The target was a glyoxalase-like domain-containing protein from Propionibacteriales. Its binding site consisted mostly of loops, together with a patch of strand residues and a few helix residues, and it mixed nonpolar surfaces with several acidic side chains. The binder was an antibody Fv made of VH and VL chains.

Target sequence: MVKIAAVCLHGEDWRRGARFWAEALGYAPHPEAEDVLVPPDGDGPFLAVYGDATHLDLSTSGPEEQQAEIARLESIGAERVPDWPYPKGADFVVMRDPVGNLFCVLDHD

Starting design: VH: QVQLKESGPGLVAPSQSLSITCTVSGFSLTLFRVNWVRQPPGKGLEWLGMIGRYGRPSYNSALKSRLSISKDNSKSQVFLKMNSLHTDDTARYYCARQSKGALDYWGQGTTLTVSS VL: DIQMTQSPASLSASVGETVTITCRASGNIKSFVAWYQQKQGKSPQLLVYYASNLGDGVPSRFSGSGSGTQYSLKINSLQPEDFGSYYCQHNYSPPYTFGGGTKLEIK

Backbone model:
Amino acid sequence: MVKIAAVCLHGEDWRRGARFWAEALGYAPHPEAEDVLVPPDGDGPFLAVYGDATHLDLSTSGPEEQQAEIARLESIGAERVPDWPYPKGADFVVMRDPVGNLFCVLDHD
Amino acid sequence: QVQLKESGPGLVAPSQSLSITCTVSGFSLTLFRVNWVRQPPGKGLEWLGMIGRYGRPSYNSALKSRLSISKDNSKSQVFLKMNSLHTDDTARYYCARQSKGALDYWGQGTTLTVSS
Amino acid sequence: DIQMTQSPASLSASVGETVTITCRASGNIKSFVAWYQQKQGKSPQLLVYYASNLGDGVPSRFSGSGSGTQYSLKINSLQPEDFGSYYCQHNYSPPYTFGGGTKLEIK
């Protein structure tokens, strides 16, 4: 079953956004990637504040679970986005929920 | 168009620290993991570590106490640090993009010589 | 940690021969194995991923096979440009260790 790995936010001034959300949520910047905010006790998903569009990233345990979960999500009303401009070698899949919200299904955590 | 390029100091004295920067283009570090691999002269490839999409690193078990990997997604840079250098750390150091578990694009590598 | 034992360490063969390089993993890696070619003075290049899938632009004379703990890279009809070193690597779980390598020399 997929899990929310991250909530990803769009933001041009991501450093200002990171300061706001760190204070608002009590999160801290990840020491190895400062645009990723981490909850203090490891509960809940990450908040990624650098990126182009607001979306969810959903994790799986590997490519076998990824494909099974994509099929299951399609059976309950999700759809793959046609003609998404994937970078070469992409191992994630971009989808919409039944009302059009974008999310990614990853092949790993 | 996917490219990775390592930049490092070239020559470092024993007991000092190494810092190498991998600058990437043609892909986003928010979407792909990056690995570090080294190769001593005339020897095989040694996996050093990697950094995931959300900043979680993994390290070679024998070197873990001396290694640190981090990144700046907005600058498209991945950083390798190694402390307490020995002459045995003399090698060519590569960064490589991970795709479908494998390393599909490699930088040209940068040579580190550890010598007094 | 899973170790990869690669054999042979070196190999000499003539153009047109078929050669096989093997890797044994110390635990079941469920086909999460890649093979790389490294020509003298160059960076490694991906040949095979997930045990048997050819990387982009890799000639069909290369093939990978195996399951569980035993994996092989086969080169049919060896060409002059195939000399160099070959490495296996598992990517089942970190650390992603390499095999010791195979140096292939063309007679």
């Amino acid at each position: 079953m997929v899990k929310i790995a991250a909530v990803c936010l769009h933001g041009e001034d991501w450093r200002r956004g990171a300061r706001f959300w760190a204070e608002a949520l009590g999160y801290a910047p990840h020491p190895e990637a400062e645009d990723v905010l981490v909850p203090p006790d490891g509960d809940g998903p990450f908040l990624a504040v650098y990126g182009d569009a607001t979306h969810l990233d959903l994790s799986t345990s590997g490519p076998e679970e990824q494909q099974a979960e994509i099929a299951r999500l399609e059976s309950i009303g999700a759809e793959r986005v046609p003609d998404w401009p994937y970078p070469k070698g992409a191992d994630f899949v971009v989808m919409r929920d039944p009302v059009g919200n974008l999310f990614c299904v990853l092949d790993h955590d | 168009q996917v490219q990775l390029k390592e930049s490092g100091p070239g020559l470092v004295a024993p007991s000092q620290s190494l810092s190498i920067t991998c600058t990437v283009s043609g892909f986003s570090l928010t979407l792909f993991r990056v690995n570090w691999v080294r190769q001593p002269p005339g020897k095989g490839l040694e996996w050093l570590g990697m950094i995931g999409r959300y900043g979680r690193p993994s390290y070679n078990s024998a070197l873990k106490s001396r290694l640190s990997i981090s990144k700046d997604n907005s600058k498209s840079q991945v950083f390798l640090k190694m402390n307490s250098l020995h002459t045995d750390d003399t090698a060519r150091y590569y960064c490589a993009r991970q795709s479908k578990g494998a390393l599909d694009y490699w930088g040209q590598g940068t040579t580190l010589t550890v010598s007094s | 940690d899973i170790q990869m034992t690669q054999s042979p360490a070196s190999l000499s063969a003539s153009v047109g021969e078929t050669v096989t390089i093997t890797c044994r993993a110390s635990g079941n890696i469920k086909s999460f194995v890649a093979w790389y070619q490294q020509k003298q003075g160059k960076s490694p290049q991906l040949l095979v991923y997930y045990a048997s899938n050819l990387g982009d632009g890799v000639p069909s004379r290369f093939s990978g096979s195996g399951s569980g703990t035993q994996y092989s890279l086969k080169i049919n009809s060896l060409q002059p440009e195939d000399f160099g070193s070959y490495y296996c690597q598992h990517n089942y779980s970190p650390p992603y260790t390499f095999g010791g390598g195979t140096k292939l020399e063309i007679k």

Residues were numbered sequentially along each chain, not by an antibody numbering scheme. All structures were computer models, and every effect on binding was predicted from them rather than measured.

In the starting model, the first and third VH binding loops (CDR-H1 and CDR-H3) met the target loop running from Pro87 to Phe92, while CDR-H2 reached the strand patch. VH framework residues lay against target Trp14, Arg15, Glu32 and their neighbors, and VL touched target Pro63 and Lys88. Each step edited the running best, initially the starting design, and was compared with it.

## Step 1: VH position 97

The first edit put phenylalanine in place of VH Arg97, a CDR-H3 residue that hydrogen-bonded to the backbone of target Lys88. The Phe97 variant showed far poorer predicted binding and was set aside.

The variant could not be placed reliably on the target, so its contacts were unknown. A phenyl ring cannot replace arginine as a hydrogen-bond donor, and its rigid bulk may also have fitted badly at the base of the loop.

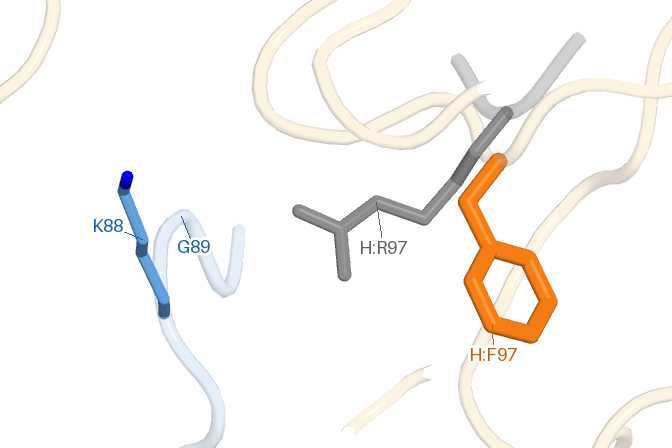
Phenylalanine in place of VH Arg97 near target Lys88 and Gly89, with the old side chain gray, the new one orange and target residues blue. These views use one predicted model apiece and draw its polar contacts as dashes; some don't hold up in repeat predictions, and the text doesn't count them.

## Step 2: VH position 100 and VL position 91

This step put arginine in place of VH Lys100 in CDR-H3 and glycine in place of VL Asn91 in CDR-L3. The lysine's backbone hydrogen-bonded to target Asp91, while the asparagine had no consistent target contact. The pair was predicted to be favorable for binding, and both edits entered the running best.

VH Arg100 kept the backbone bond and also lay against target Gly89 and Asp91. VL Gly91 made no lasting contact, but VL Tyr50 now met target Pro63 and hydrogen-bonded to target Asp107. Arginine's broad end may have covered the acidic loop better, although the two edits were not separated.

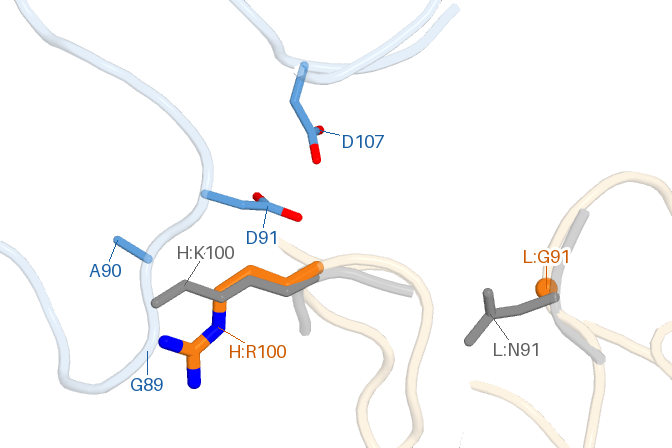
Arginine in place of VH Lys100 and glycine in place of VL Asn91, with target Gly89, Ala90, Asp91 and Asp107.

## Step 3: VH position 97 and VL position 50

Phenylalanine was put in place of both VH Arg97, which bonded to the target Lys88 backbone, and VL Tyr50 in CDR-L2, which contacted target Pro63 and Asp107. After these edits, the binder showed a large predicted loss in affinity relative to the running best, and neither was kept.

No dependable bound model emerged. Since the VH edit had been very damaging alone, it could have accounted for the result, leaving the cost of removing the tyrosine hydroxyl unknown.

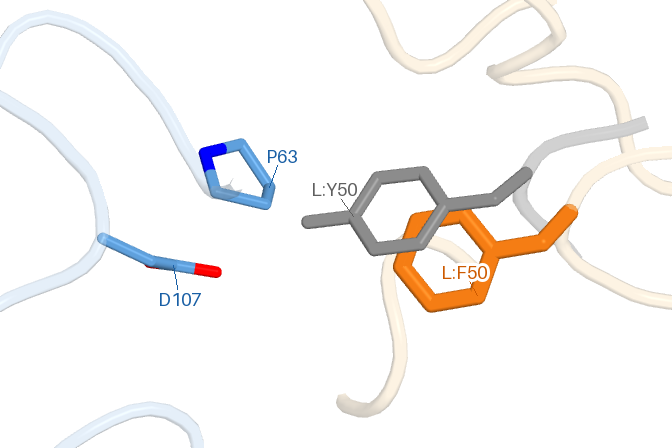
Phenylalanine in place of VL Tyr50, with target Pro63 and Asp107.

## Step 4: VH position 31

The next edit put glutamine in place of VH Leu31, which rested against target Phe92 from CDR-H1. The Gln31 variant showed better predicted binding and became the running best.

Glutamine touched the same ring, so the contacts did not explain the gain. Its polar amide may have tolerated partial exposure to water better than leucine did.

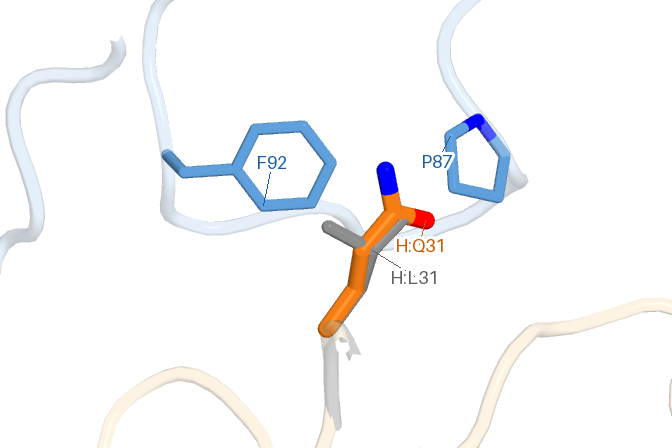
Glutamine in place of VH Leu31, with target Pro87 and Phe92.

## Step 5: VH position 99

Arginine was put in place of VH Ser99, a CDR-H3 residue that hydrogen-bonded to the backbone of target Gly89. The edit was predicted to be strongly unfavorable for binding, and serine stayed.

The variant's position on the target was uncertain. Serine must sit close to a backbone to bond with it, so there was probably too little room for arginine.

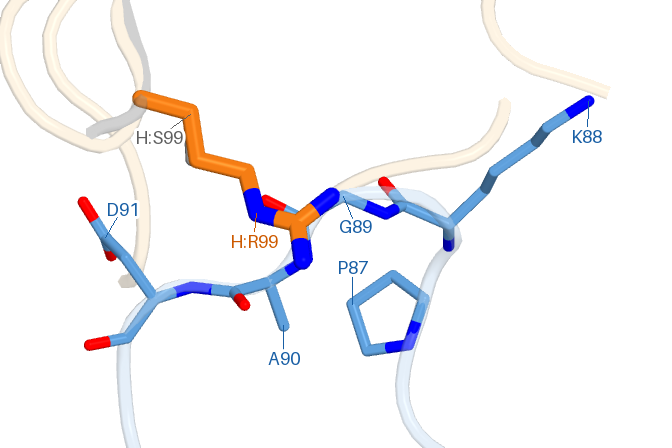
Arginine in place of VH Ser99, laid onto the earlier design's pose beside target Pro87 through Asp91.

## Step 6: VH positions 54 and 105

This step put phenylalanine in place of VH Tyr54 in CDR-H2 and tryptophan in place of VH Tyr105 in CDR-H3. The first tyrosine sat against target Ala5, Ala6, Phe46 and Asp57, hydrogen-bonding to the last, while the second only grazed target Lys88. After these edits, modelled affinity fell below that of the running best, and both tyrosines stayed.

VH Phe54 kept those neighbors and added target Leu106 and Asp109 but lost the hydrogen bond, and VH Trp105 found no steady partner. Elsewhere, salt bridges appeared, but VL Tyr50 lost its bond to target Asp107. Depriving target Asp57 of a hydroxyl partner was a plausible cost, though neither edit was tested alone.

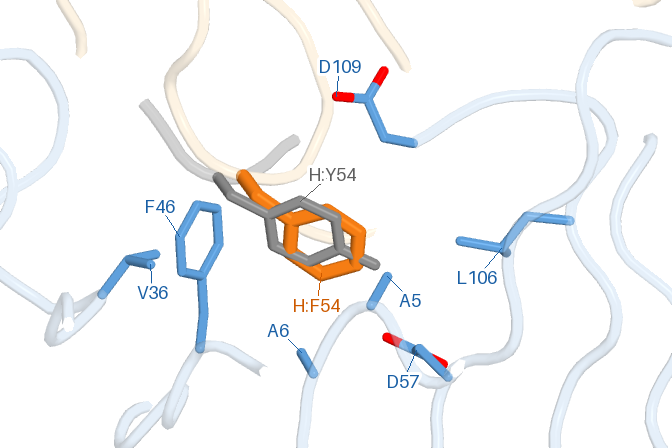
Phenylalanine in place of VH Tyr54, with target residues including Ala5, Ala6, Phe46 and Asp57.

## Step 7: Asparagine at VH position 100

Asparagine was put in place of VH Arg100, which lay against target Gly89 and Asp91 and bonded to the latter through its own backbone. The Asn100 variant showed poorer predicted binding and was dropped.

The backbone bond survived, but the packing did not. VL Tyr50 also lost its target contacts, and VH Phe32 left target Phe92. New salt bridges from VH Arg33 and Arg53 to target Asp107 apparently did not make up for the shorter, uncharged side chain.

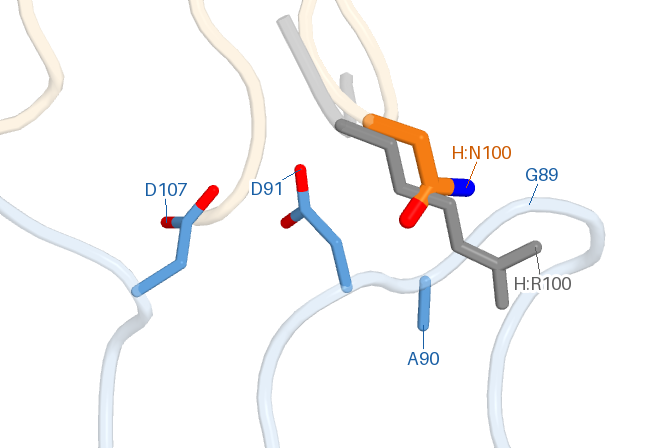
Asparagine in place of VH Arg100, with target Gly89, Ala90, Asp91 and Asp107.

## Step 8: Serine at VH position 100

Serine was next put in place of VH Arg100, at the same contact with target Gly89 and Asp91. The edit was computed to be unfavorable for binding, and arginine stayed.

Again only the backbone bond remained, and VL Tyr50 lost its bond to target Asp107. Together, the two replacements suggested that arginine's reach, and perhaps its charge, mattered beyond that backbone bond.

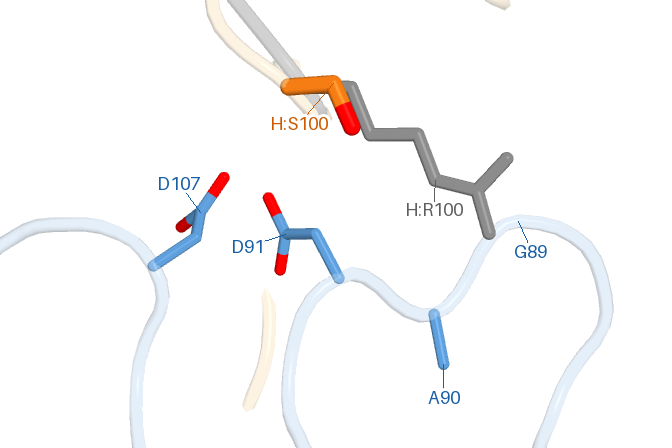
Serine in place of VH Arg100, with target Gly89, Ala90, Asp91 and Asp107.

## Step 9: VH position 31 and VL position 93

This step put leucine in place of VH Gln31, which touched target Phe92, and arginine in place of VL Ser93, a CDR-L3 residue with no regular target contact. After these edits, the binder showed a predicted loss in affinity relative to the running best, and neither was kept.

Leucine still touched the ring, and the arginine found no partner, so the contacts offered no explanation. Undoing the edit of step 4 probably contributed, while the arginine's own effect remained unresolved.

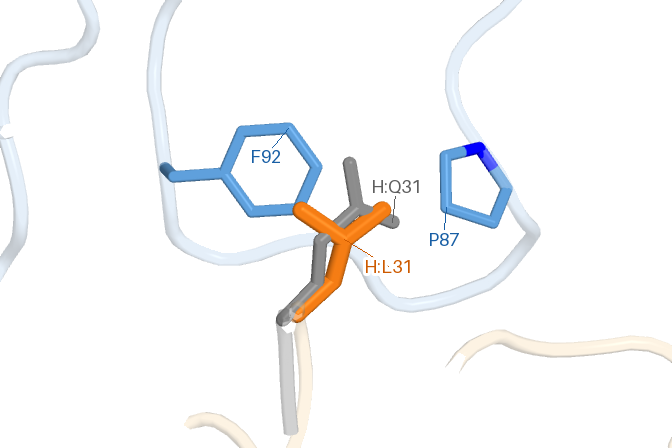
Leucine in place of VH Gln31, with target Pro87 and Phe92.

## Step 10: VL position 32

Arginine was put in place of VL Phe32, a CDR-L1 residue lying against target Pro63 and His108. The Arg32 variant showed better predicted binding and became the running best.

The arginine kept contact with target Pro63 and formed a salt bridge with target Glu64. It left target His108, which VH Arg53 now touched and hydrogen-bonded. Arginine probably suited this spot because its hydrocarbon stem could cover the proline while its charged tip reached the adjacent acid.

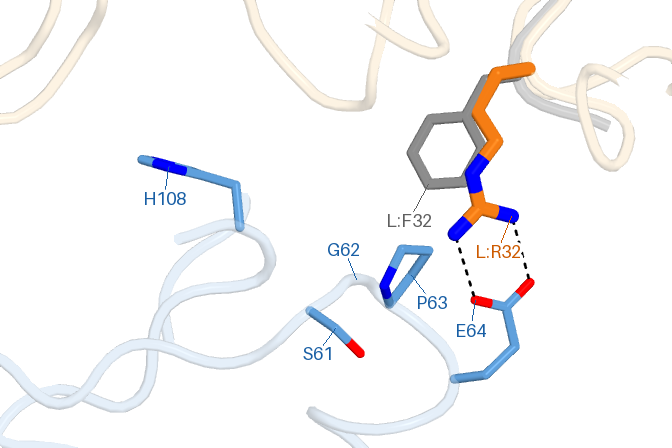
Arginine in place of VL Phe32, with target Ser61 through Glu64 and His108.

## Step 11: VH positions 32 and 55

This step put tryptophan in place of VH Phe32 in CDR-H1 and proline in place of VH Gly55 in CDR-H2. The phenylalanine nestled against target Pro87, Ala90 and Phe92, and the glycine brushed target His30, Glu32 and Ala33. The pair was predicted to be unfavorable for binding and was discarded.

Tryptophan kept the same partners, and proline pressed more fully against the glycine's neighbors. However, VH Arg53 gave up target Asp91 and His108 for a salt bridge with target Asp57. Proline may have reshaped CDR-H2, or the larger ring may have fitted less well; the step could not distinguish these causes.

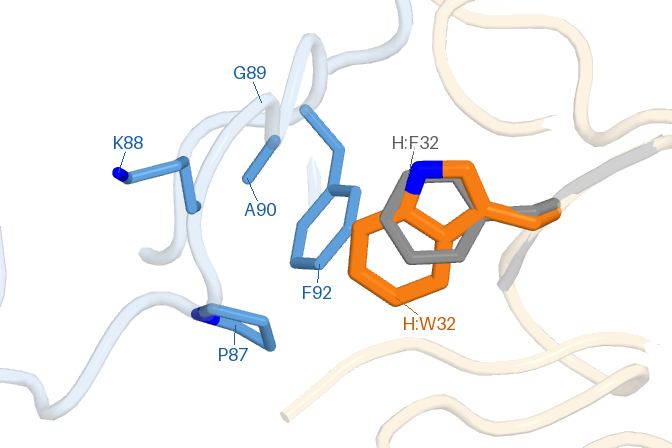
Tryptophan in place of VH Phe32, with target residues including Pro87, Ala90 and Phe92.

## Step 12: VH position 32

Asparagine was put in place of VH Phe32, the ring against target Pro87, Ala90 and Phe92. After this edit, computed affinity fell far below that of the running best, and phenylalanine stayed.

Asparagine held none of those contacts, although the VH Gly55 backbone gained a hydrogen bond to target His30. A small polar side chain was probably unable to cover this nonpolar patch.

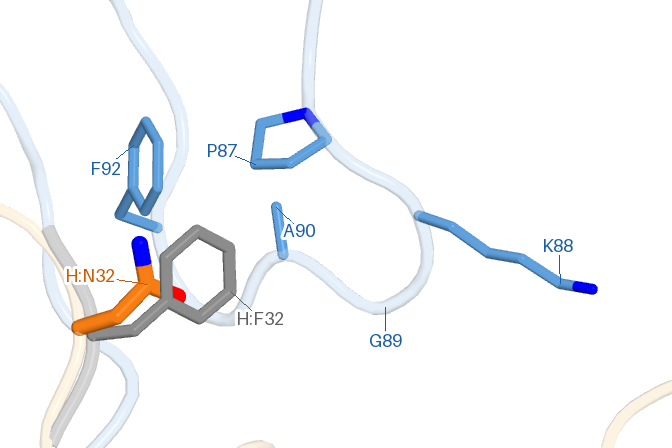
Asparagine in place of VH Phe32, with target residues including Pro87, Ala90 and Phe92.

## Step 13: Aspartate at VH position 97

Aspartate was put in place of VH Arg97, the hydrogen-bond donor to the target Lys88 backbone. The Asp97 variant showed poorer predicted binding and was set aside.

Aspartate made no consistent target contact. VH Phe32 lost target Ala90 and Phe92, and VL Arg32 lost target Pro63, while new contacts included a salt bridge from VH Arg33 to target Asp91. Like phenylalanine, aspartate could not donate the original hydrogen bond, which may have helped to hold the target loop in position.

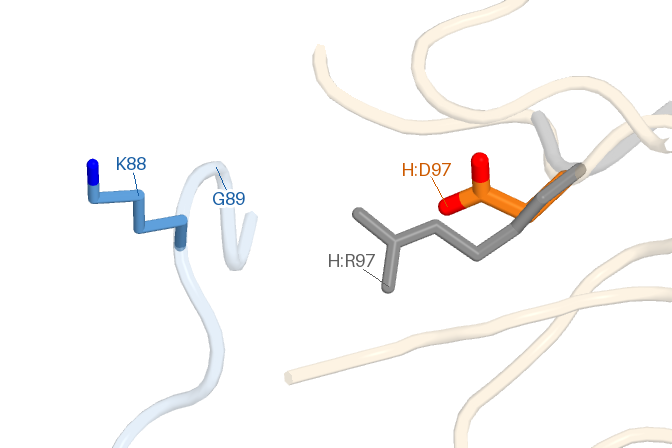
Aspartate in place of VH Arg97, with target Lys88 and Gly89.

## Step 14: VH positions 51 and 100

Lysine was put in place of both VH Ile51, which touched target Glu32 from CDR-H2, and VH Arg100, which lay against target Gly89 and Asp91. The pair was predicted to be strongly unfavorable for binding, and neither edit was kept.

VH Lys51 formed a salt bridge with target Glu32, while VH Lys100 retained only the backbone bond. Among other shifts, VH Phe32 left target Phe92, and VH Arg53 lost its salt bridge to target Asp91. Lost packing probably outweighed the new polar contacts, but the cost could not be assigned to either edit alone.

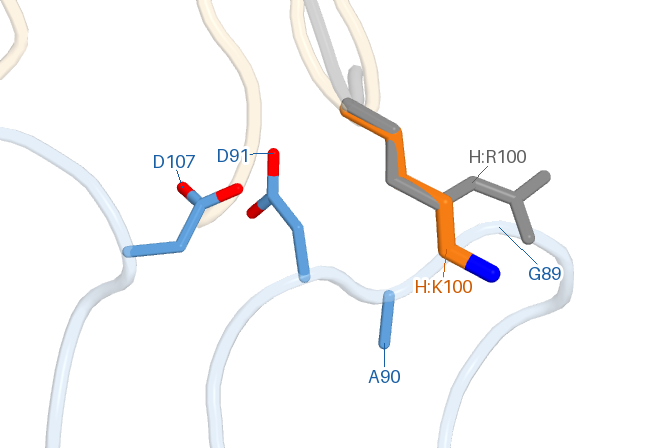
Lysine in place of VH Arg100, with target Gly89, Ala90, Asp91 and Asp107.

## Step 15: Threonine at VL position 32

Threonine was put in place of VL Arg32, which covered target Pro63 and paired with target Glu64. After this edit, the binder showed a predicted loss in affinity relative to the running best, and arginine stayed.

Threonine held neither partner, and VH Arg33 and Arg53 both lost contact with target His108. It was probably too short for this gap and, like the original phenylalanine, had no charge to offer the glutamate.

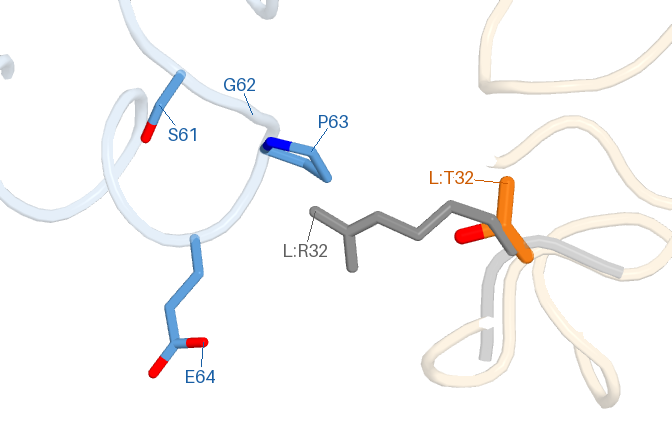
Threonine in place of VL Arg32, with target Ser61 through Glu64.

## Step 16: VH position 56

Glutamine was put in place of VH Arg56, a CDR-H2 residue that only skimmed target His30 in the running best. The Gln56 variant showed essentially unchanged predicted binding and was not adopted.

Glutamine touched the histidine just as lightly, and VH Tyr54 gained contact with target Val36. So marginal a position probably depended little on its charge.

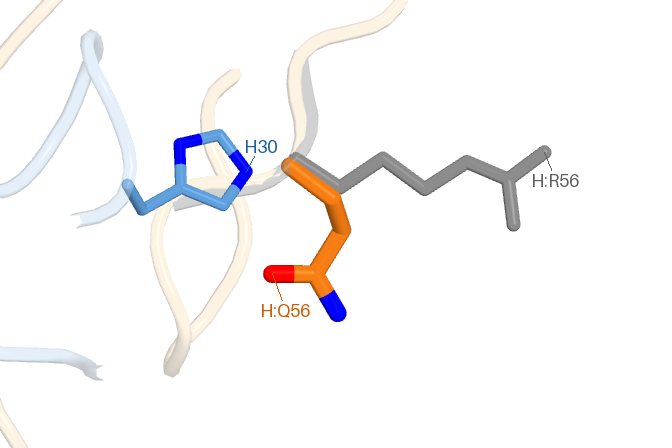
Glutamine in place of VH Arg56, with target His30.

## The resulting design

The overall best was the design from step 10, which had a confidently modelled interface and was predicted to bind far better than the start. It carried glutamine in place of VH Leu31, arginine in place of VH Lys100, arginine in place of VL Phe32 and glycine in place of VL Asn91.

Final design: VH: QVQLKESGPGLVAPSQSLSITCTVSGFSLTQFRVNWVRQPPGKGLEWLGMIGRYGRPSYNSALKSRLSISKDNSKSQVFLKMNSLHTDDTARYYCARQSRGALDYWGQGTTLTVSS VL: DIQMTQSPASLSASVGETVTITCRASGNIKSRVAWYQQKQGKSPQLLVYYASNLGDGVPSRFSGSGSGTQYSLKINSLQPEDFGSYYCQHGYSPPYTFGGGTKLEIK

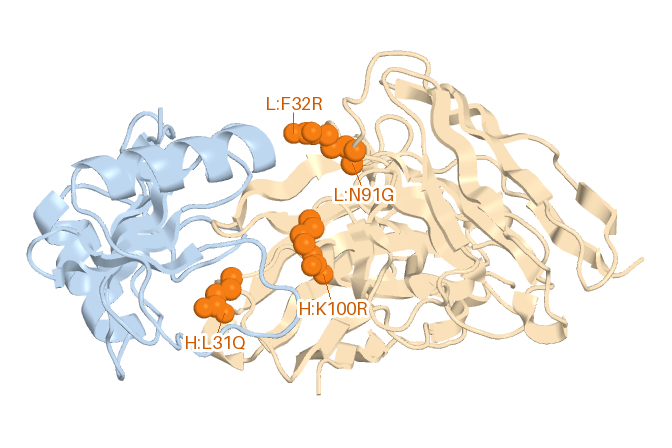
The whole final complex, with the target pale blue, the binder pale orange and side chains that differ from the start as orange spheres.

The predictions favored a close fit to the target loop from Pro87 to Phe92. This called for phenylalanine at VH 32 against the nonpolar patch, arginine at VH 97 and a small serine at VH 99 to bond with the backbone, arginine at VH 100 beside target Asp91, and glutamine over leucine at VH 31. At target Pro63 and Glu64, they favored the long, positive arginine at VL 32. VH Tyr54 and VL Tyr50 supplied hydrogen bonds to target aspartates but were edited only in pairs, while VH Arg53 and the framework from VH Ser70 to Ser74 made contacts that were never directly tested.

The edits to avoid, according to the predictions, were those that removed hydrogen bonds to the target backbone, added bulk at VH 99, put a small polar residue at VH 32 or shortened the arginines at VH 100 and VL 32. A new salt bridge was not enough by itself, and it accompanied a predicted gain only where the surrounding interface was largely preserved.